Scientist: What surface does this minibinder cover on its target, a DUF4440 domain-containing protein from Pseudomonadota?

The target sequence is: MPFLSMRCPWRHGLVIVLLFFCAACTRTPPEEAIRAEVAAIQSALAEHDNGGVRARLAADFQGGSSEAPTRLDPAGVRRLLAGYFLRYPHIGVVVTGLTVTPLAHDPTQAWSEASVLLTGAEGLIPETGRIYHVRGLWRQTEGDWRLVRLTWE

The starting binder, 64 residues long, is: NSFIELLKNPENRREKKEFAILVAEEYFRPLERLEGGSGERREILATLRSAIDILKIVQEVENQ

A model of the two together, with the target as the first chain:
């Protein structure tokens, strides 16, 4: 006996509509998804969560200053953060002007650009007080956005 | 404090002031839509506090 189709066709229409809403809600625009990843990195830094930062990096990640843009791989990031966390008991990252630009012919990649200032609980980190202009390349793999390249100046 | 020394240069002072204003404008707008005590609201408030602290230090240096 076909129990669903004979007694309540309206219920199948409602379920289909709800499924469309759920599917639409699970498709996050690249900008929103990358903003969430940036926020996750900021939180991981504040918590001294080295693994949480590195979880946002692609396995082939490379980063560095504009003069040495491939100096850091994921192991280099691990060492860099370990040194920063020992030196600065409280660290904050203030991000403003974040823009995300998907690649024109590859929506699984996007550029991000932002201005960044490092802070501490008792003021700014004393060595610089510098505003960094940061550029990142992101790649989506299996629904997850990960940072592939990070350069700053 | 080396940050205060940086602010003695007028260009650095202007740059940090503009940065703090942009942060404040960017993070203040969503605050009114969020309920108190949420994690997102707390993160926005912390960012705004940083911007306010920068502006207070800039103002102190300007008033010396």
């Amino acid at each position: 006996m076909p129990f669903l189709s004979m007694r309540c066709p309206w219920r199948h229409g409602l379920v289909i509509v709800l499924l469309f809403f759920c599917a639409a809600c699970t498709r996050t625009p690249p900008e929103e998804a990358i903003r969430a990843e940036v926020a996750a990195i900021q939180s991981a830094l504040a918590e001294h969560d080295n693994g949480g930062v590195r979880a946002r990096l692609a396995a082939d990640f490379q980063g560095g200053s504009s003069e040495a843009p491939t100096r850091l791989d994921p192991a280099g990031v691990r060492r860099l953060l370990a040194g920063y966390f020992l030196r600065y008991p409280h660290i904050g990252v203030v991000v403003t002007g974040l823009t995300v630009t998907p690649l024109a012919h590859d929506p699984t990649q996007a550029w991000s650009e932002a201005s960044v200032l490092l802070t501490g609980a008792e003021g700014l980190i004393p060595e610089t007080g510098r505003i960094y202009h940061v550029r990142g390349l992101w790649r989506q793999t299996e629904g997850d956005w990960r940072l592939v390249r990070l350069t700053w100046e | 404090n080396s940050f205060i020394e940086l602010l003695k240069n007028p260009e650095n002072r202007r740059e940090k002031k503009e940065f703090a204003i942009l942060v404040a404008e960017e993070y203040f707008r969503p605050l009114e839509r969020l309920e108190g005590g949420s994690g997102e609201r707390r993160e926005i408030l912390a960012t705004l506090r940083s911007a306010i602290d920068i502006l207070k230090i800039v103002q102190e240096v300007e008033n010396q």

Colleague: It covers a patch of strands bearing target V94, T96, S115 and L117, along with the loop from E122 to I131. The binder's second helix lies across the strands, its first helix meets the loop, and its third grazes the target. These structures and the effects of every change are computed, not measured, and real binding may differ.

Scientist: Take the starting binder as the current lead. Does the design with L6Y, E15K, E43F and T47I lose affinity?

Colleague: Yes, affinity is predicted to fall. In the lead, L6 in helix 1 rests on target T128, and E15 in helix 2 on target I131. In helix 3, E43 and T47 only brush target S43 and V94, respectively. The new design has no reliable placement on the target, and no single change can be blamed.

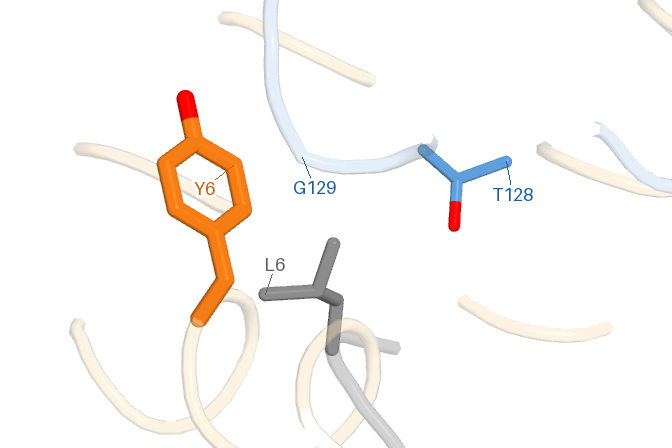
L6Y is shown near target T128 and G129, with the old side chain gray, the new one orange and target residues blue. Only one of the repeated predictions is pictured each time, with dashes for its possible hydrogen bonds; the text follows the consensus of the predictions, so the two can differ.

Scientist: Do S2D, L6Y, L22R and S50I together weaken the interaction?

Colleague: Yes, the modelled interaction weakens. Apart from L6, these binder positions start with little contact: S2 in helix 1 has none that lasts, L22 in helix 2 skims target T96, and S50 in helix 3 skims target V94. The new contacts are uncertain. Both losing designs share L6Y, which makes it a suspect without isolating it.

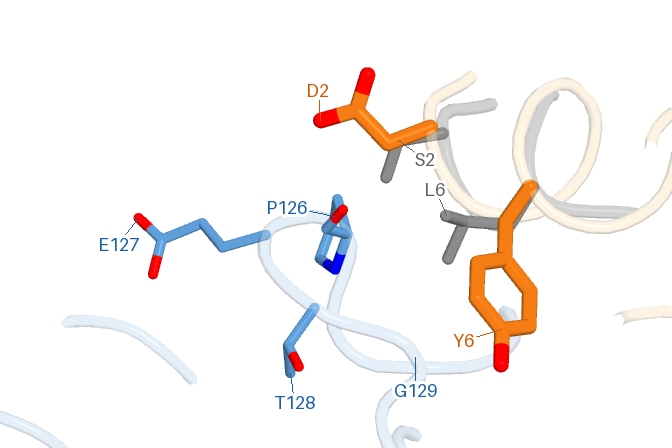
L6Y and S2D are overlaid on the earlier pose beside target P126 to G129.

Scientist: Does L6I alone give better affinity than the current lead has?

Colleague: No, poorer predicted affinity, with no trustworthy pose. Isoleucine is as large as leucine but branches closer to the backbone. The fit against target T128 may therefore depend on shape, or helix 1 may tolerate that branching less well.

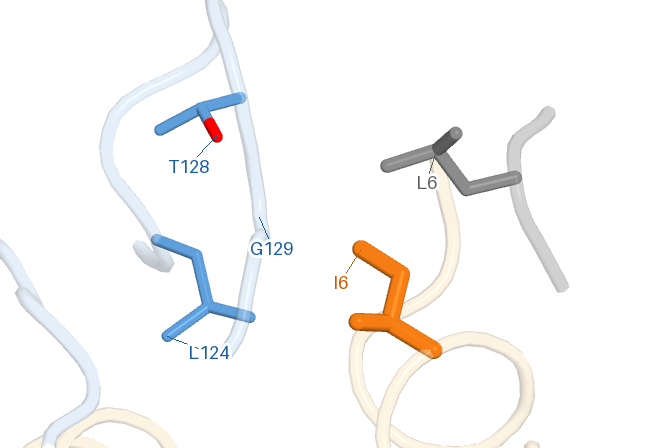
L6I is overlaid on the earlier pose beside target L124, T128 and G129.

Scientist: How would you rate L22Y: helps, hurts or neutral?

Colleague: It hurts in the prediction. Binder L22 only just reaches target T96, and where the tyrosine would sit is unresolved. Such a light contact explains little, though a rigid ring may be hard to accommodate there.

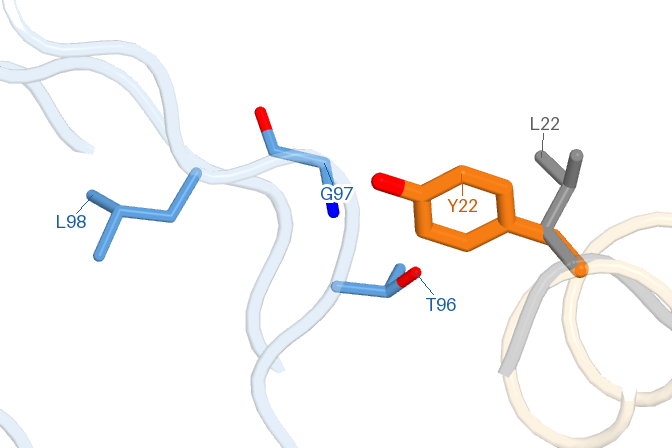
L22Y is overlaid on the earlier pose beside target T96, G97 and L98.

Scientist: Tell me whether the design with F3A, L6R, V23W and E26D gains or loses affinity.

Colleague: It is expected to lose affinity. In helix 1, F3 lies against target L124 and G129, and L6 against T128. In helix 2, V23 covers target V94 and T96, while E26 hydrogen-bonds to target T96 and the G97 backbone. The design cannot be placed with confidence. Removing a ring, adding a charge, adding bulk or shortening the acid could each contribute.

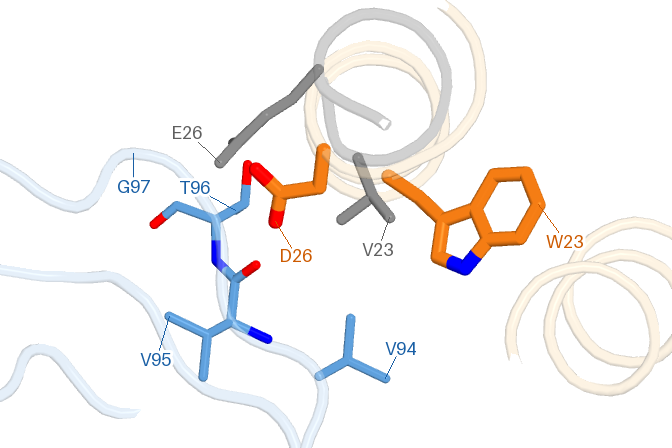
E26D and V23W are overlaid on the earlier pose beside target V94 to G97.

Scientist: Does the F19W design lose affinity?

Colleague: Yes, computed affinity drops. F19, in helix 2, sits at the center of the interface among target V94, T96, S115, L117 and I131. Tryptophan yields no dependable pose, perhaps because its double ring is too large for a space that suits phenylalanine.

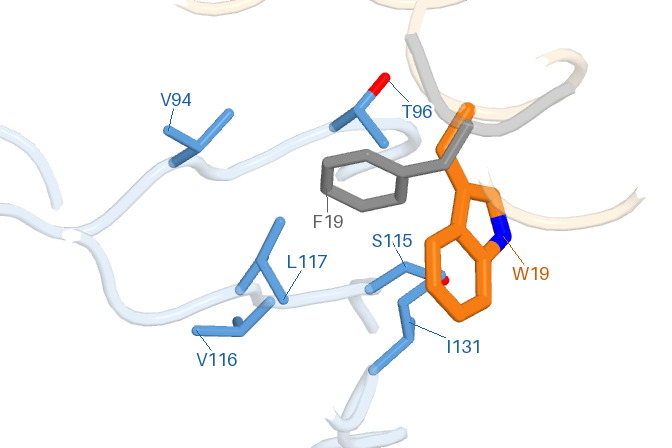
F19W is overlaid on the earlier pose among target V94, T96, S115, L117 and I131.

Scientist: Does V23F weaken the interaction?

Colleague: Yes, it is predicted to weaken it. The binder's valine, one helical turn from F19, fits against target V94 and T96. The new arrangement is uncertain, but a large ring here could hold the helix away from the strands.

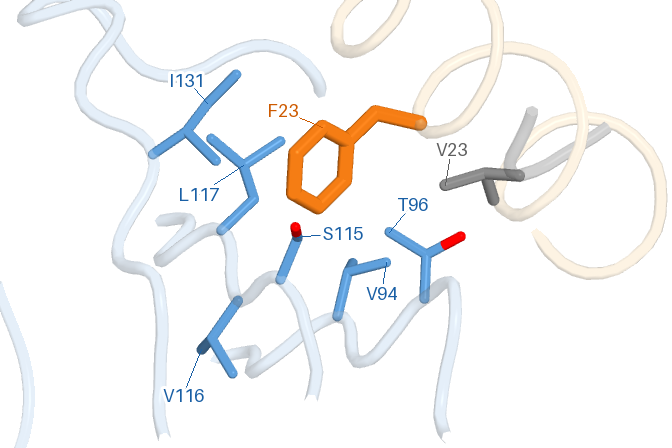
V23F is shown with target V94, T96, S115, L117 and I131.

Scientist: Does E26L give better affinity than the current lead has?

Colleague: No, modelled affinity is poorer, and the binding position is unclear. Leucine could in principle still lean on target T96, but its side chain cannot make the glutamate's hydrogen bonds to T96 and the G97 backbone. That suggests this spot needs a polar partner.

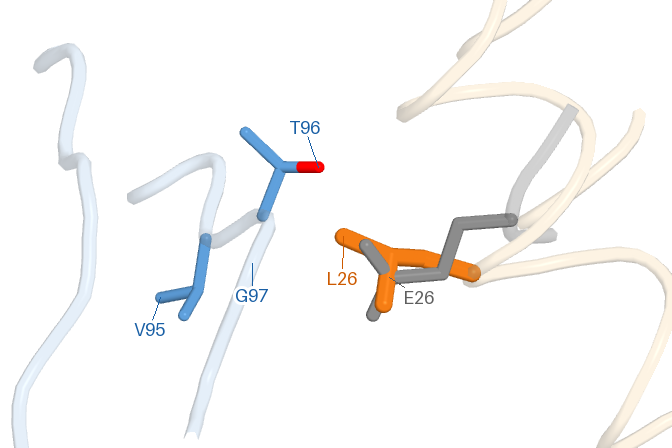
E26L is overlaid on the earlier pose beside target V95, T96 and G97.

Scientist: Does K16E help, hurt or make no difference?

Colleague: It hurts predicted binding. K16, in helix 2, hydrogen-bonds to the backbone of target G129 and lies along target I131. No convincing pose emerges with glutamate, which is shorter and, when charged, cannot donate that bond. Either difference might matter.

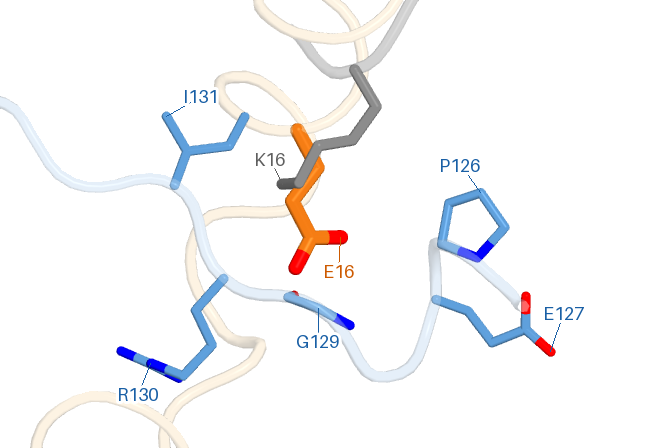
K16E is shown with target P126, E127, G129, R130 and I131.

Scientist: Does the Y27T design gain or lose affinity?

Colleague: It loses affinity in the model. Y27, in helix 2, hydrogen-bonds to the backbone of target V95. Threonine also has a hydroxyl, but is probably too short to reach. Its own contacts cannot be read reliably.

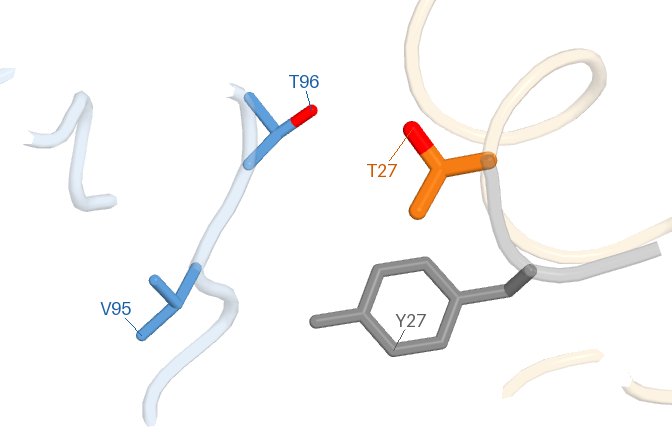
Y27T is overlaid on the earlier pose beside target V95 and T96.

Scientist: Does the design with F3W, L6V, F19Y and I54R lose affinity?

Colleague: Yes, a loss is predicted, so the starting binder is still the current lead. The changes reshape both helix 1 contacts with the target loop, add a hydroxyl to the central ring, and put a charge where I54, in helix 3, brushes target L117. With the pose in doubt and the changes bundled, the cause stays open.

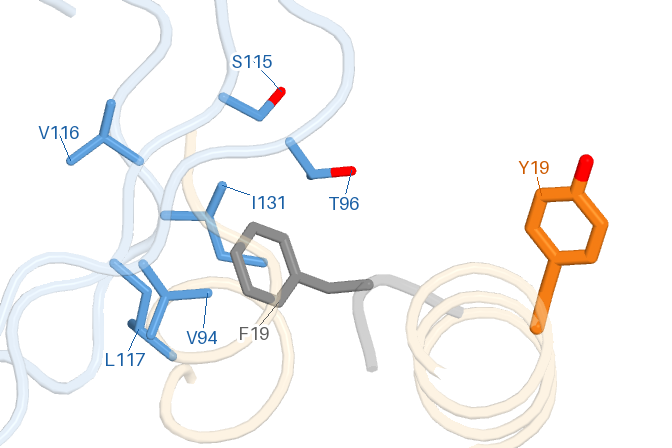
F19Y is overlaid on the earlier pose among target V94, T96, S115, L117 and I131.

Scientist: Does K16F weaken the interaction?

Colleague: No, the predicted interaction tightens. The lysine's hydrogen bond to target G129 goes, but the ring lies against target L117, G129, R130 and I131. Binder F3 also loses its contact with G129. Broader packing seems to outweigh these losses, whereas glutamate offered little nonpolar surface in exchange for the bond. This design becomes the current lead.

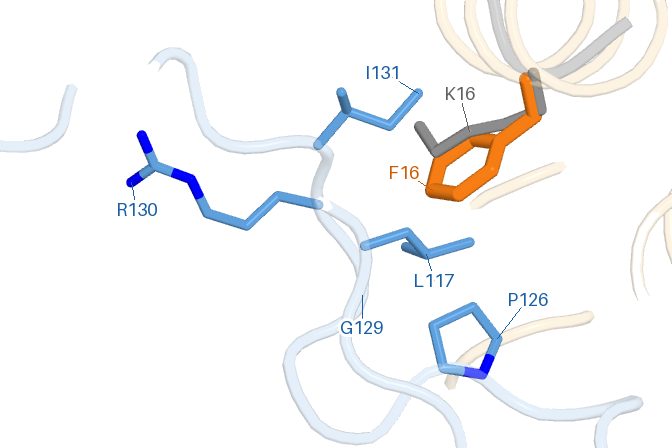
K16F is shown with target L117, G129, R130 and I131.

Scientist: Does adding S50I give better affinity than the current lead has?

Colleague: Yes, far better predicted affinity, and the change is kept. In the K16F design, the serine only grazes target G123. Isoleucine reaches target V94, T119 and G123, plausibly filling a gap and giving helix 3 a hydrophobic foothold. S50I also appeared in an earlier losing design, where the accompanying changes or the absence of F16 may have hidden its value.

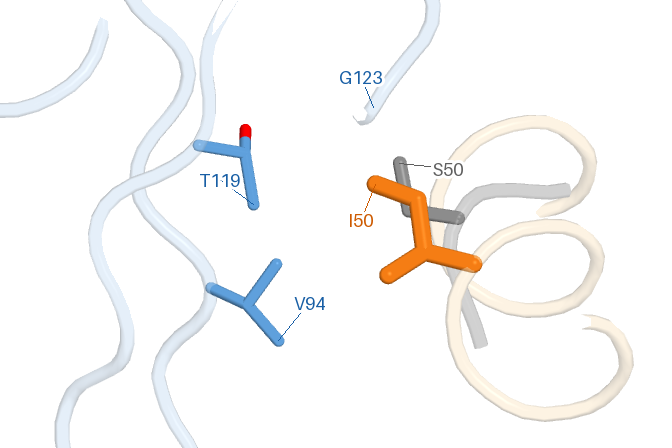
S50I is shown with target V94, T119 and G123.

Scientist: Rate F3L, L22R, P30R and D53K together: do they help, hurt or neither?

Colleague: They help predicted binding, and all pass into the current lead. Binder L3 keeps the contact that F3 by now makes with target I125. R22 brushes target S115 as well as T96, and K53 in helix 3 gains a light touch on target E122, G123 and L124. Position 30, in helix 2, has no lasting contact before or after. Elsewhere, binder S2 gains contact with target E127, while I50 loses target T119. Added positive charge may suit the acidic loop, and replacing proline may steady the helix, but no change can take the credit alone.

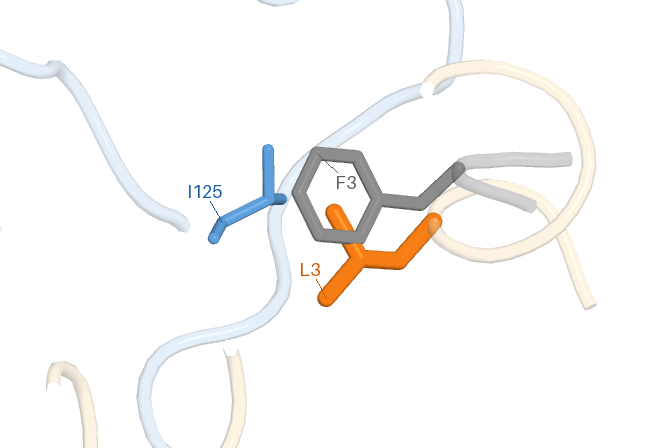
F3L is shown with target I125.

Scientist: Does the Y27F design lose affinity?

Colleague: Yes, a large loss is predicted. Without the hydroxyl, the bond to the target V95 backbone disappears and the ring keeps no stable contact. Binder E15 also loses touch with target I131. Together with Y27T, this suggests that the position needs both the hydroxyl and the reach of tyrosine.

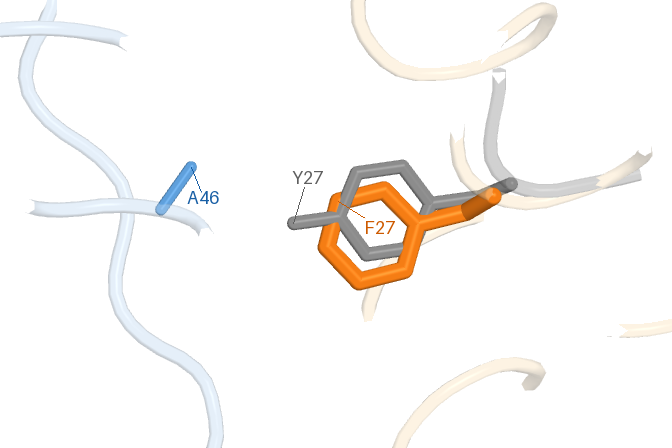
Y27F is shown near target A46, with the old binder overlaid on the new pose.

Scientist: Does E15L weaken the interaction?

Colleague: Yes, the modelled interaction is much weaker. Binder E15 rests against target I131, which might seem a good partner for leucine, yet this design has no credible pose. The contacts do not explain the loss.

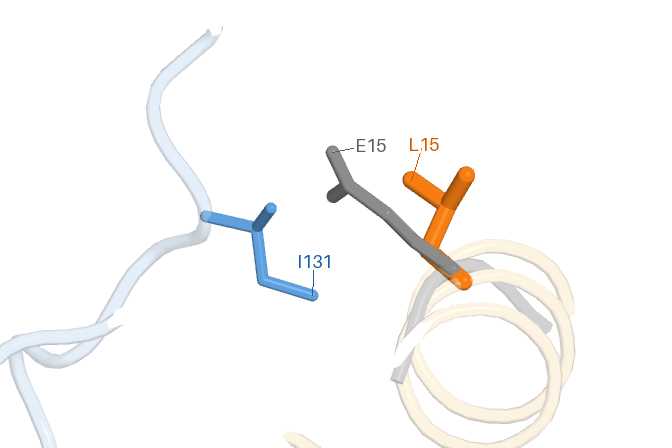
E15L is overlaid on the earlier pose beside target I131.

Scientist: Does E43R give better affinity than the current lead has?

Colleague: No, expected affinity is about equal. Neither side chain holds a contact with the target from this helix 3 position, which probably explains why reversing the charge matters so little. The lead keeps E43.

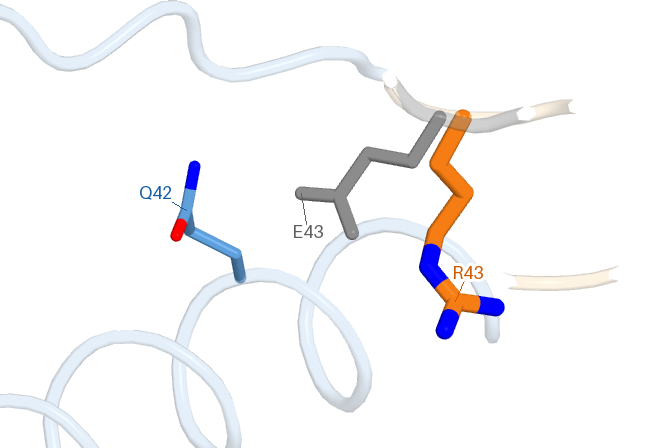
E43R is shown near target Q42.

Scientist: Tell me whether the design with E15Q, F16Y, F19V and V23F gains or loses affinity.

Colleague: It loses a great deal of predicted affinity and cannot be positioned reliably. In the lead, binder E15 meets target I131, F16 covers target L117, R130 and I131, and F19 and V23 sit on the strands around target V94 and T96. V23F already hurt alone, and shrinking F19 could leave a hollow, but their shares cannot be separated from those of the other changes.

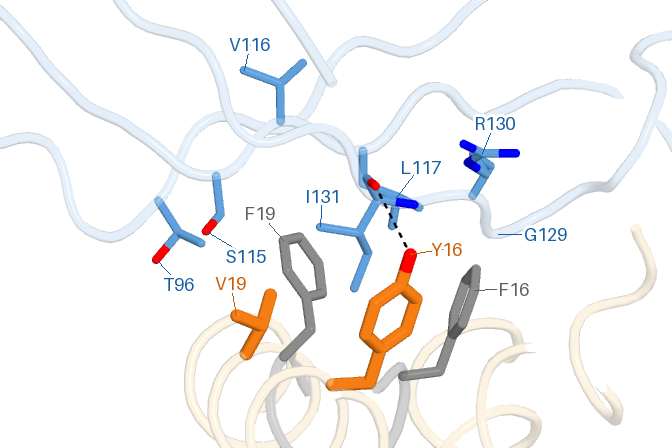
F19V and F16Y are shown with target T96, S115, L117, R130 and I131.

Scientist: Which design ranks best overall?

Colleague: The one carrying K16F and S50I along with F3L, L22R, P30R and D53K. It is predicted to bind far better than the start, with a confidently modelled interface.

Its sequence is: NSLIELLKNPENRREFKEFAIRVAEEYFRRLERLEGGSGERREILATLRIAIKILKIVQEVENQ

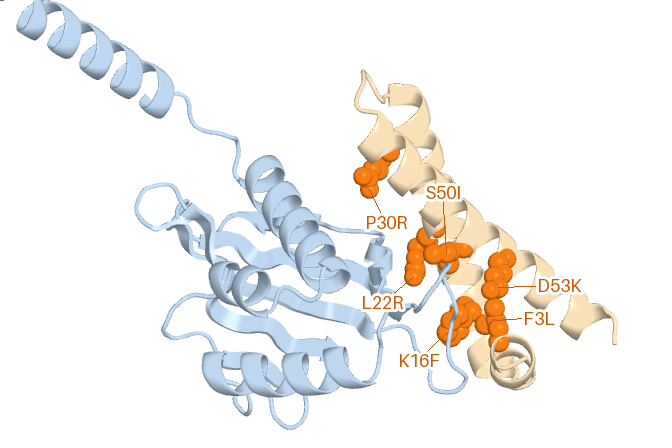
The final complex shows the target in pale blue and the binder in pale orange, with side chains that differ from the start as orange spheres.

Scientist: So what does this target want from a binder?

Colleague: The predictions favor a closely fitted hydrophobic center. Binder F19 and the small V23 cover the target strands, F16 lies over target L117 and I131, and I50 meets target V94 and G123. Beside that center, they favor polar side chains long enough to reach the target backbone: E26 for G97 and Y27 for V95. Binder S2, L3, L6 and I54 line the target loop, and extra positive charge may be welcome, though that evidence comes only from grouped changes.

They argue against larger aromatic side chains at binder positions 19, 22 and 23, isoleucine at 6 and an acid at 16. They also favor keeping E15, E26 and Y27, since a more hydrophobic replacement at each lowers predicted affinity.